A Minibinder for an EthD Domain-Containing Protein

The surface our binder covers is a patch of helix, loop and strand on an EthD domain-containing protein from Halomonas. Hydrophobic side chains lie between the helical part and the strand, with acidic residues around them. The binder is a helical protein of 94 residues. Every structure and binding effect here is a computed prediction, and experiment might disagree.

Here is the target: MIDILVMYPNRDGMTFDEGYYLNHHIPLAMRLLDDYGLKFIRVAKGAEHDSPFYLVTYMGFETKEVFNKAIDEVGSEIFEDISKFTNVEPLIQVGEPVVNDRMP

And here is the starting binder: SGVDLLSDDQVDELGKRLVGFARAIELKLDLAGTEQSRRDKAKVAAFRFRLVAAENREELKAVLATLDELDPDIAQQFVDRTDEIIAEIIAAAQ

Predicted structure:
Amino acid sequence: MIDILVMYPNRDGMTFDEGYYLNHHIPLAMRLLDDYGLKFIRVAKGAEHDSPFYLVTYMGFETKEVFNKAIDEVGSEIFEDISKFTNVEPLIQVGEPVVNDRMP
Amino acid sequence: SGVDLLSDDQVDELGKRLVGFARAIELKLDLAGTEQSRRDKAKVAAFRFRLVAAENREELKAVLATLDELDPDIAQQFVDRTDEIIAEIIAAAQ
């Protein structure tokens, strides 16, 4: 299992079209990633105005290999859509889960 | 070049899409995890920052002219993707 965090930092001058993100970008990503072992996706907004991130999207993939293939084959289309909803450069972390308890 | 076929707003769209494409390449290189892939990622990251900084057609064209500083296979991917994006932008405007 490989966990992917896509984090959109809060910063002065940022714009973020939440409607586009939830209604267009996330469905696009889910459609493109469905064949690449996507296990879950969760989107969470920063709970407070001064949260370090406006929004974080969590994804899980079956293996590093299948995630790498997804990035190679459909990653460009997903990343190229980012400018349609935000002027913020996301931070991306590829993580290896070490505790996996009480997942939905 | 195909960039001269685009309006100023379309040039801005091309640049922003290429920033996204560069990030996808950088993530792929991160996953490879080799000394060579780390060196290539650093060059792609530098190229991406130049794309972000480009404010007009001439600056974008100048950045694209630096593609030969990248690994040849990576540079070719940028060339191919640039052509595809231009075609998509033009088709969408019709």
């Amino acid at each position: 299992m490989i966990d992917i965090l896509v984090m959109y930092p809060n910063r002065d001058g940022m714009t973020f079209d939440e409607g586009y993100y939830l209604n267009h970008h996330i469905p696009l990503a889910m459609r493109l990633l469905d064949d690449y072992g996507l296990k879950f996706i969760r989107v969470a907004k920063g709970a407070e105005h001064d949260s370090p991130f406006y929004l974080v999207t969590y994804m899980g993939f079956e293996t590093k290999e299948v995630f790498n293939k997804a990035i190679d084959e459909v990653g460009s289309e997903i990343f190229e859509d980012i400018s349609k909803f935000t002027n913020v450069e996301p931070l991306i972390q590829v993580g290896e889960p070490v505790v996996n308890d009480r997942m939905p | 070049s195909g960039v001269d076929l685009l309006s100023d707003d379309q040039v801005d769209e091309l640049g922003k899409r290429l920033v996204g494409f560069a990030r996808a390449i950088e993530l792929k290189l991160d996953l490879a995890g080799t000394e060579q892939s780390r060196r290539d990622k650093a060059k792609v990251a530098a190229f991406r920052f130049r794309l972000v900084a480009a404010e007009n057609r001439e600056e974008l064209k100048a950045v694209l002219a630096t593609l030969d500083e990248l690994d040849p296979d990576i540079a070719q991917q940028f060339v191919d993707r640039t052509d595809e994006i231009i075609a998509e932008i033009i088709a969408a405007a019709q």

At the start, the binder's first helix makes most of the contacts. Its A24, L27 and L31 cover a hydrophobic patch formed by the target's F67, I71, F79, I92 and V94, while arginines pair with the target's E80 and E89. Each round mutates the best design so far, which we call the parent, and is compared with it.

Round 1. K28A is predicted to weaken binding greatly. In the parent, K28 on the binder's first helix rests against the target's D72. With alanine, no reliable bound arrangement emerges, so we have no new contacts to inspect. A reasonable inference is that this spot needs the reach of lysine, its positive charge, or both. We keep K28.

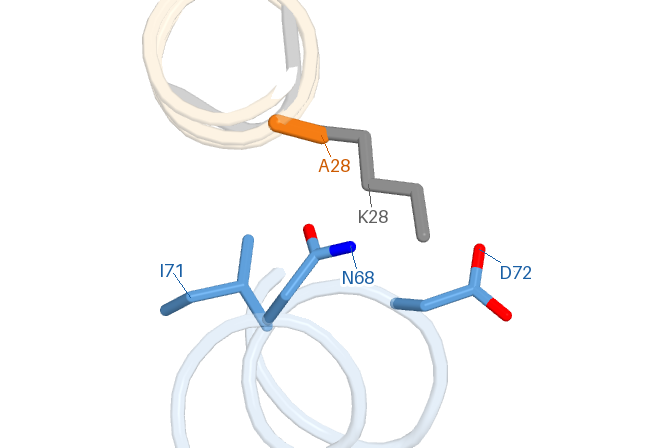
K28A, overlaid on the parent's pose near target N68, I71 and D72, with the old side chain gray, the new one orange and target residues blue. These views use one predicted model apiece and draw its polar contacts as dashes; a bond that most other predictions lack is treated as absent in the text.

Round 2. With I85V, predicted binding is essentially unchanged. This position on the binder's fourth helix only grazes the target's E80, with either side chain. Elsewhere, binder A24 gains contact with target S76 and binder L27 loses contact with target I92, to no apparent net effect. The parent stays.

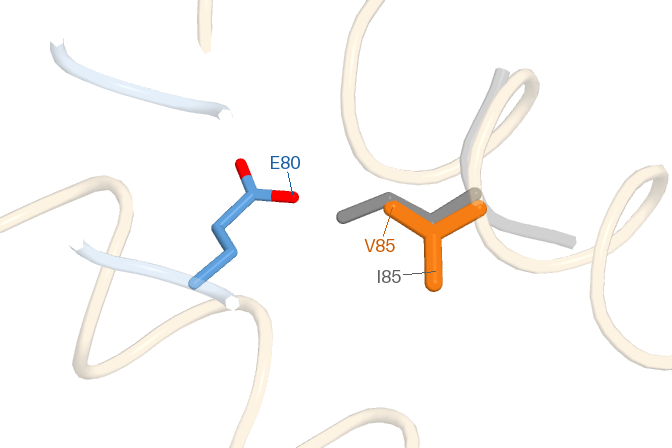
I85V on the binder, with target E80.

Round 3. R23Q is predicted to strengthen binding by a large margin. The arginine, on the first helix, lies against the target's F79, forms a salt bridge with E89 and donates a hydrogen bond to the backbone of P90. Glutamine keeps only the F79 contact, so the contacts alone do not explain the gain. Perhaps a shorter, neutral side chain is easier to accommodate beside a hydrophobic patch, since partly burying a charge costs favorable interactions with water. This variant becomes the parent.

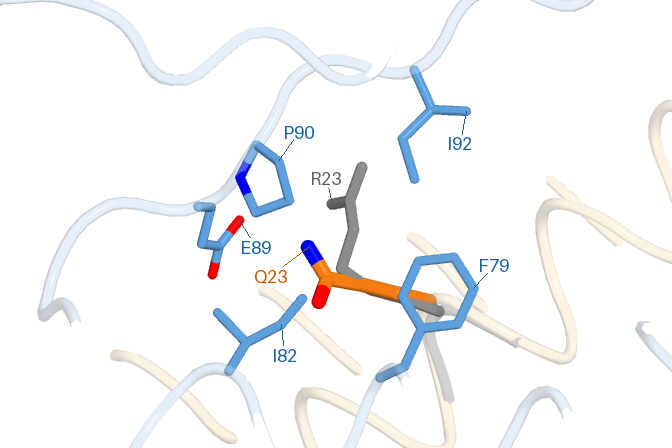
R23Q on the binder, with target F79, I82, E89, P90 and I92.

Round 4. The mutation D30R is predicted to strengthen binding. Aspartate at this first-helix position has no lasting contact with the target, whereas arginine hydrogen-bonds to the backbone of the target's I92. Binder L31 also picks up contact with target I71. The likely advantage is that a long donor can reach the target's strand, where a short carboxylate cannot. We carry R30 forward.

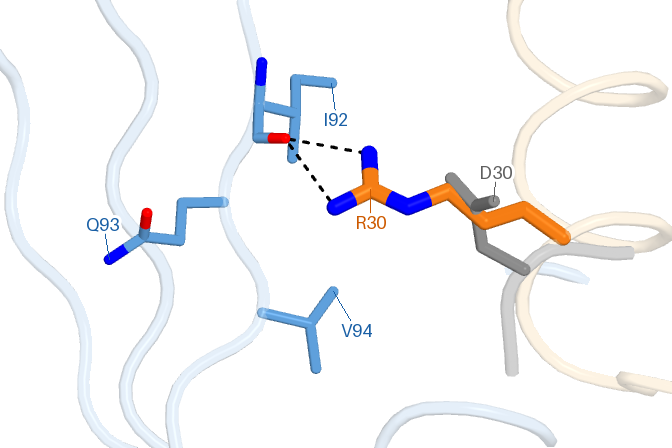
D30R on the binder, with target I92, Q93 and V94.

Round 5. For K16N, the prediction is weaker binding. Both residues sit against the target's S83, so the contacts offer no clear reason. Asparagine is less comfortable in a helix than lysine and gives up a positive charge near an acidic surface, and either could matter. K16 remains.

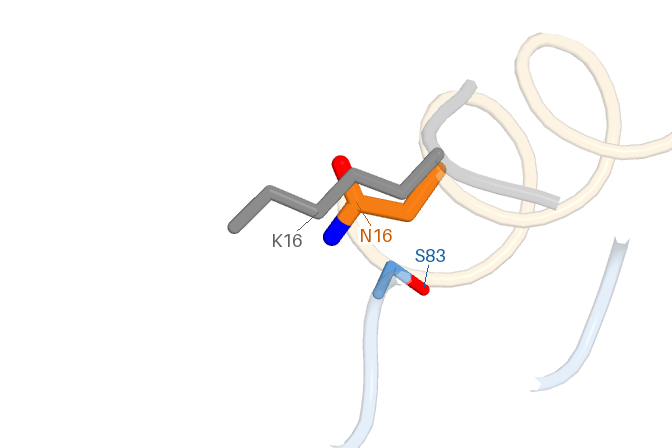
K16N on the binder, with target S83.

Round 6. Together, V52R+E59Q are predicted to strengthen binding. Valine on the binder's second helix makes no steady contact, but arginine reaches a target loop, hydrogen-bonding to the backbone of N87 and lying along E89 in a salt bridge. Position 59, on the third helix, stays clear of the target before and after. The new contacts point toward R52, although this round cannot separate it from the loss of a negative charge at 59. Both mutations enter the parent.

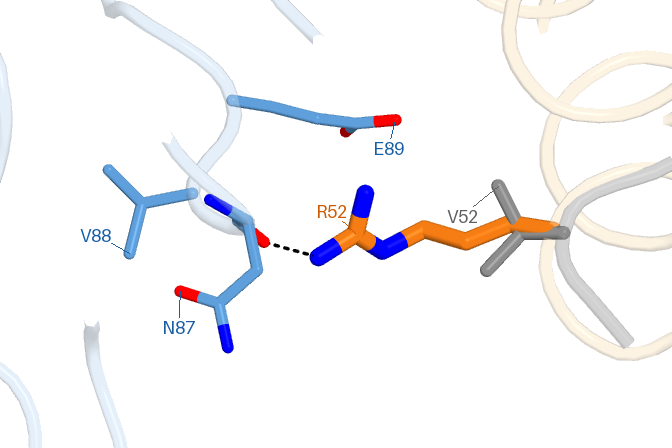
V52R on the binder, with target N87, V88 and E89.

Round 7. S7T leaves predicted binding about where it was. The residue sits in a binder loop, and neither serine nor threonine engages the target, so the extra methyl group probably has nothing to act on. We stay with serine.

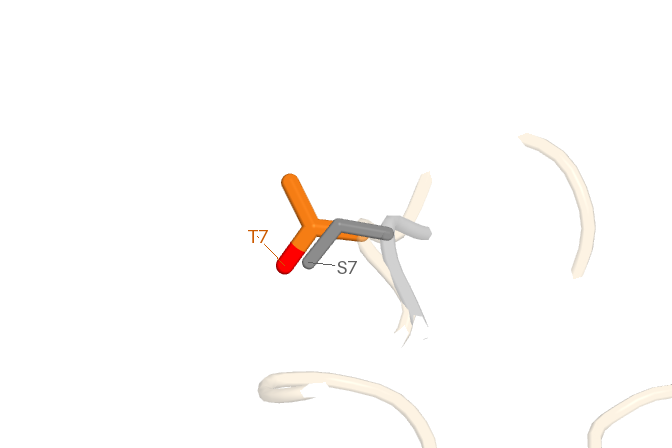
S7T on the binder, with no target residue close enough to draw.

Round 8. R52Y is predicted to weaken binding. The arginine's hydrogen bond to target N87 and salt bridge with E89 disappear, and tyrosine merely brushes the target's R11, N87 and E89. Since only position 52 changes, we now have direct support for arginine there. Neither valine nor tyrosine takes hold of this loop, which suggests that it favors a long, positively charged donor. R52 stays.

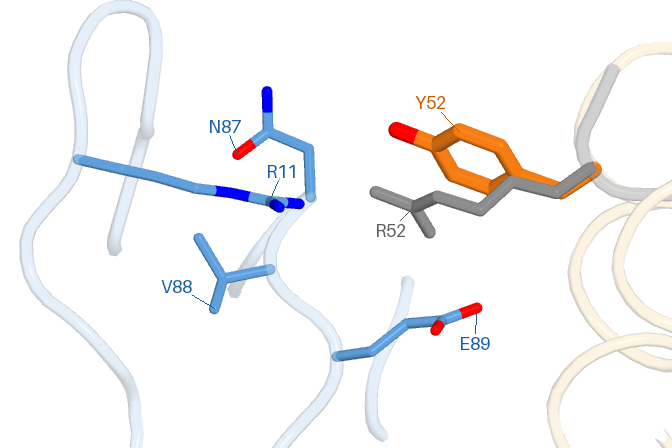
R52Y on the binder, with target R11, N87, V88 and E89.

Round 9. E35D makes no appreciable difference to predicted binding. It shortens a side chain on the second helix while preserving its charge, and neither version has a steady partner on the target. The parent is retained.

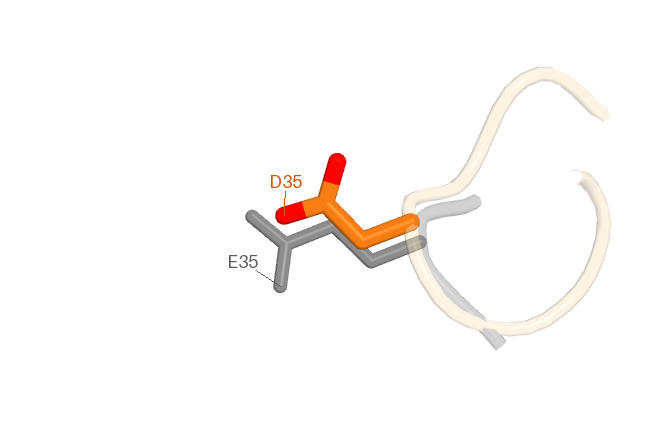
E35D on the binder, with no target residue within drawing range.

Round 10. After K41R, predicted binding is much the same. This second-helix position makes no sustained target contact with either basic residue. Arginine's extra hydrogen-bond donors presumably help only when a partner is in reach. We keep lysine.

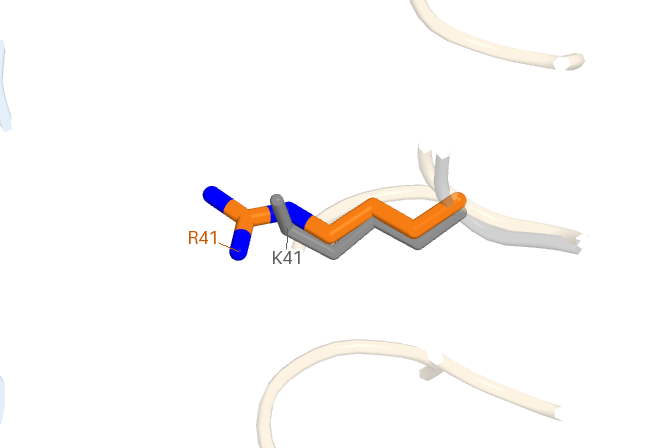
K41R on the binder, with no target residue near enough to show.

Round 11. D83N is predicted to be neutral for binding. It removes a negative charge from the binder's fourth helix, at a position where neither aspartate nor asparagine holds on to the target. The mutation is not adopted.

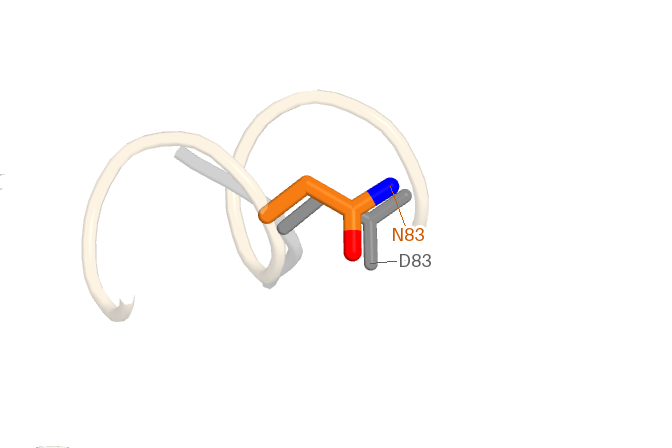
D83N on the binder, with no target residue close enough to appear.

Round 12. The pair K61E+D83N also leaves predicted binding level with the parent. Neither position makes steady target contact, before or after. D83N was neutral alone, so the charge reversal at 61, on the third helix, appears to be tolerated too. Neither is carried forward.

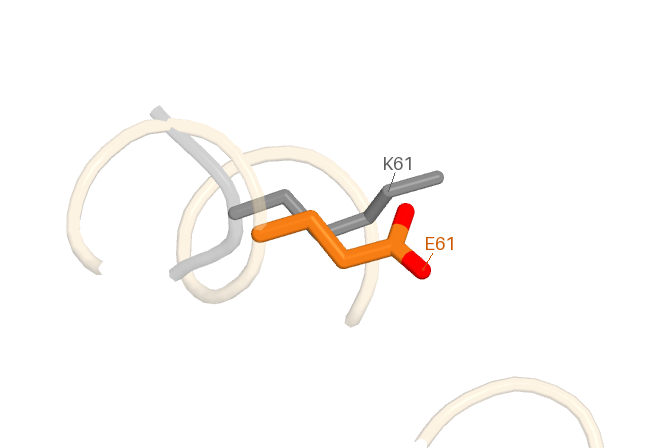
K61E on the binder, with no target residue in range to draw.

Round 13. K28Y+I85V is predicted to weaken binding. In the current parent, binder K28 both rests on the target's D72 and forms a salt bridge with it. Tyrosine preserves the touch but loses the charge pair, while position 85 still just skims target E80. I85V was neutral in an earlier parent, making K28Y the probable cause. Taken with the alanine result, this suggests that bulk can partly stand in for lysine but that D72 prefers a positive partner. The parent stands.

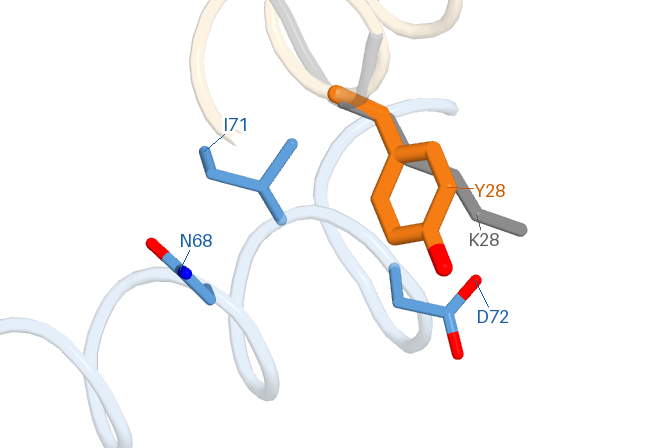
K28Y on the binder, with target N68, I71 and D72.

Round 14. For L27F+R81F, binding is predicted to weaken sharply. Binder L27 contacts the target's I71 and F79, and phenylalanine extends this to F67, I92 and V94. On the fourth helix, F81 touches target E80 but cannot reproduce the arginine's salt bridge.

The neighbors shift as well. Binder K28 trades its salt bridge with target D72 for a hydrogen bond to that residue's backbone and contact with I71. Binder F21 loses target E80, and binder L31 loses target V94. The ring at 27 may crowd the interface, the lost charge pair at 81 may be costly, or both; we cannot divide the blame. Both mutations are dropped.

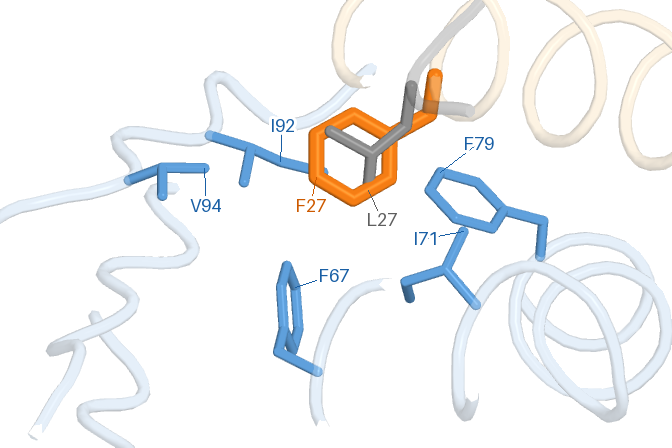
L27F on the binder, with target F67, I71, F79, I92 and V94.

Round 15. A large weakening of binding is predicted for F21K+L31S. In the parent's first helix, F21 lies over the target's S76 and E80, and L31 nestles among F67, N68, I71 and V94. The variant has no dependable bound pose. Replacing both hydrophobic side chains with polar ones plausibly removes too much packing, though neither mutation is tested alone. We keep F21 and L31.

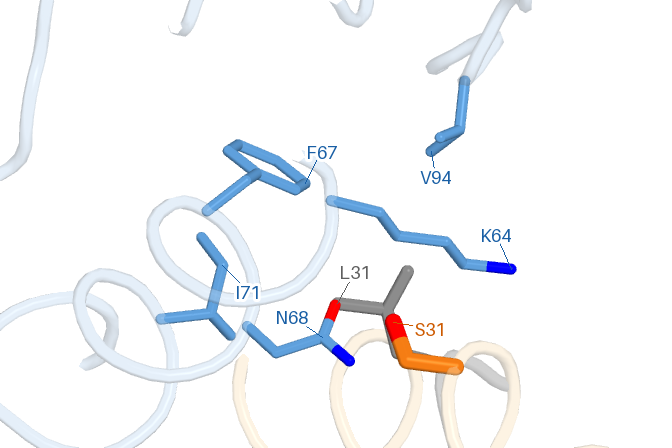
L31S, overlaid on the parent's pose near target K64, F67, N68, I71 and V94.

Round 16. R48K has little effect on predicted binding. Lysine on the second helix maintains the arginine's salt bridge with target E89. Around that same glutamate, binder Q23 gains contact, R52 loses its packing and the like-charged E26 comes close. A positive charge of either kind seems sufficient at 48, and the parent is unchanged.

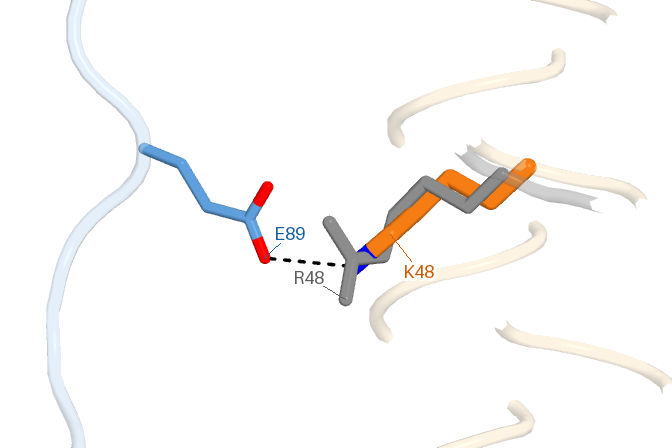
R48K on the binder, with target E89.

The best design overall is the one from round 6, carrying R23Q+D30R+V52R+E59Q. It has a confidently modelled interface and is predicted to bind far more strongly than the starting binder.

Here is its sequence: SGVDLLSDDQVDELGKRLVGFAQAIELKLRLAGTEQSRRDKAKVAAFRFRLRAAENREQLKAVLATLDELDPDIAQQFVDRTDEIIAEIIAAAQ

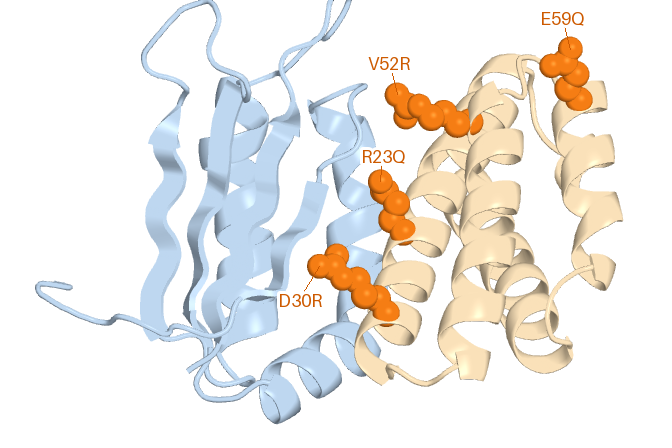
The final complex, with the target pale blue, the binder pale orange and side chains that differ from the start as orange spheres.

So what does this target want? The predictions favor a helix that lays A24, L27 and L31 across the target's hydrophobic patch, with F21 over target S76 and E80. Beside target F79, they favor neutral glutamine over arginine at binder position 23, even at the cost of a salt bridge.

Around that core, they favor long, positive side chains. Binder K28 pairs with target D72, R17 and R81 with E80, and R48 and R52 with E89, with lysine serving equally at 48. Binder R30 reaches the backbone of target I92, and K16 is preferred to asparagine against target S83.

They argue against giving up the charge at 28 or 52, against phenylalanines at 27 and 81 together, and against making both 21 and 31 polar. Small changes at positions that never engage the target offer little predicted gain.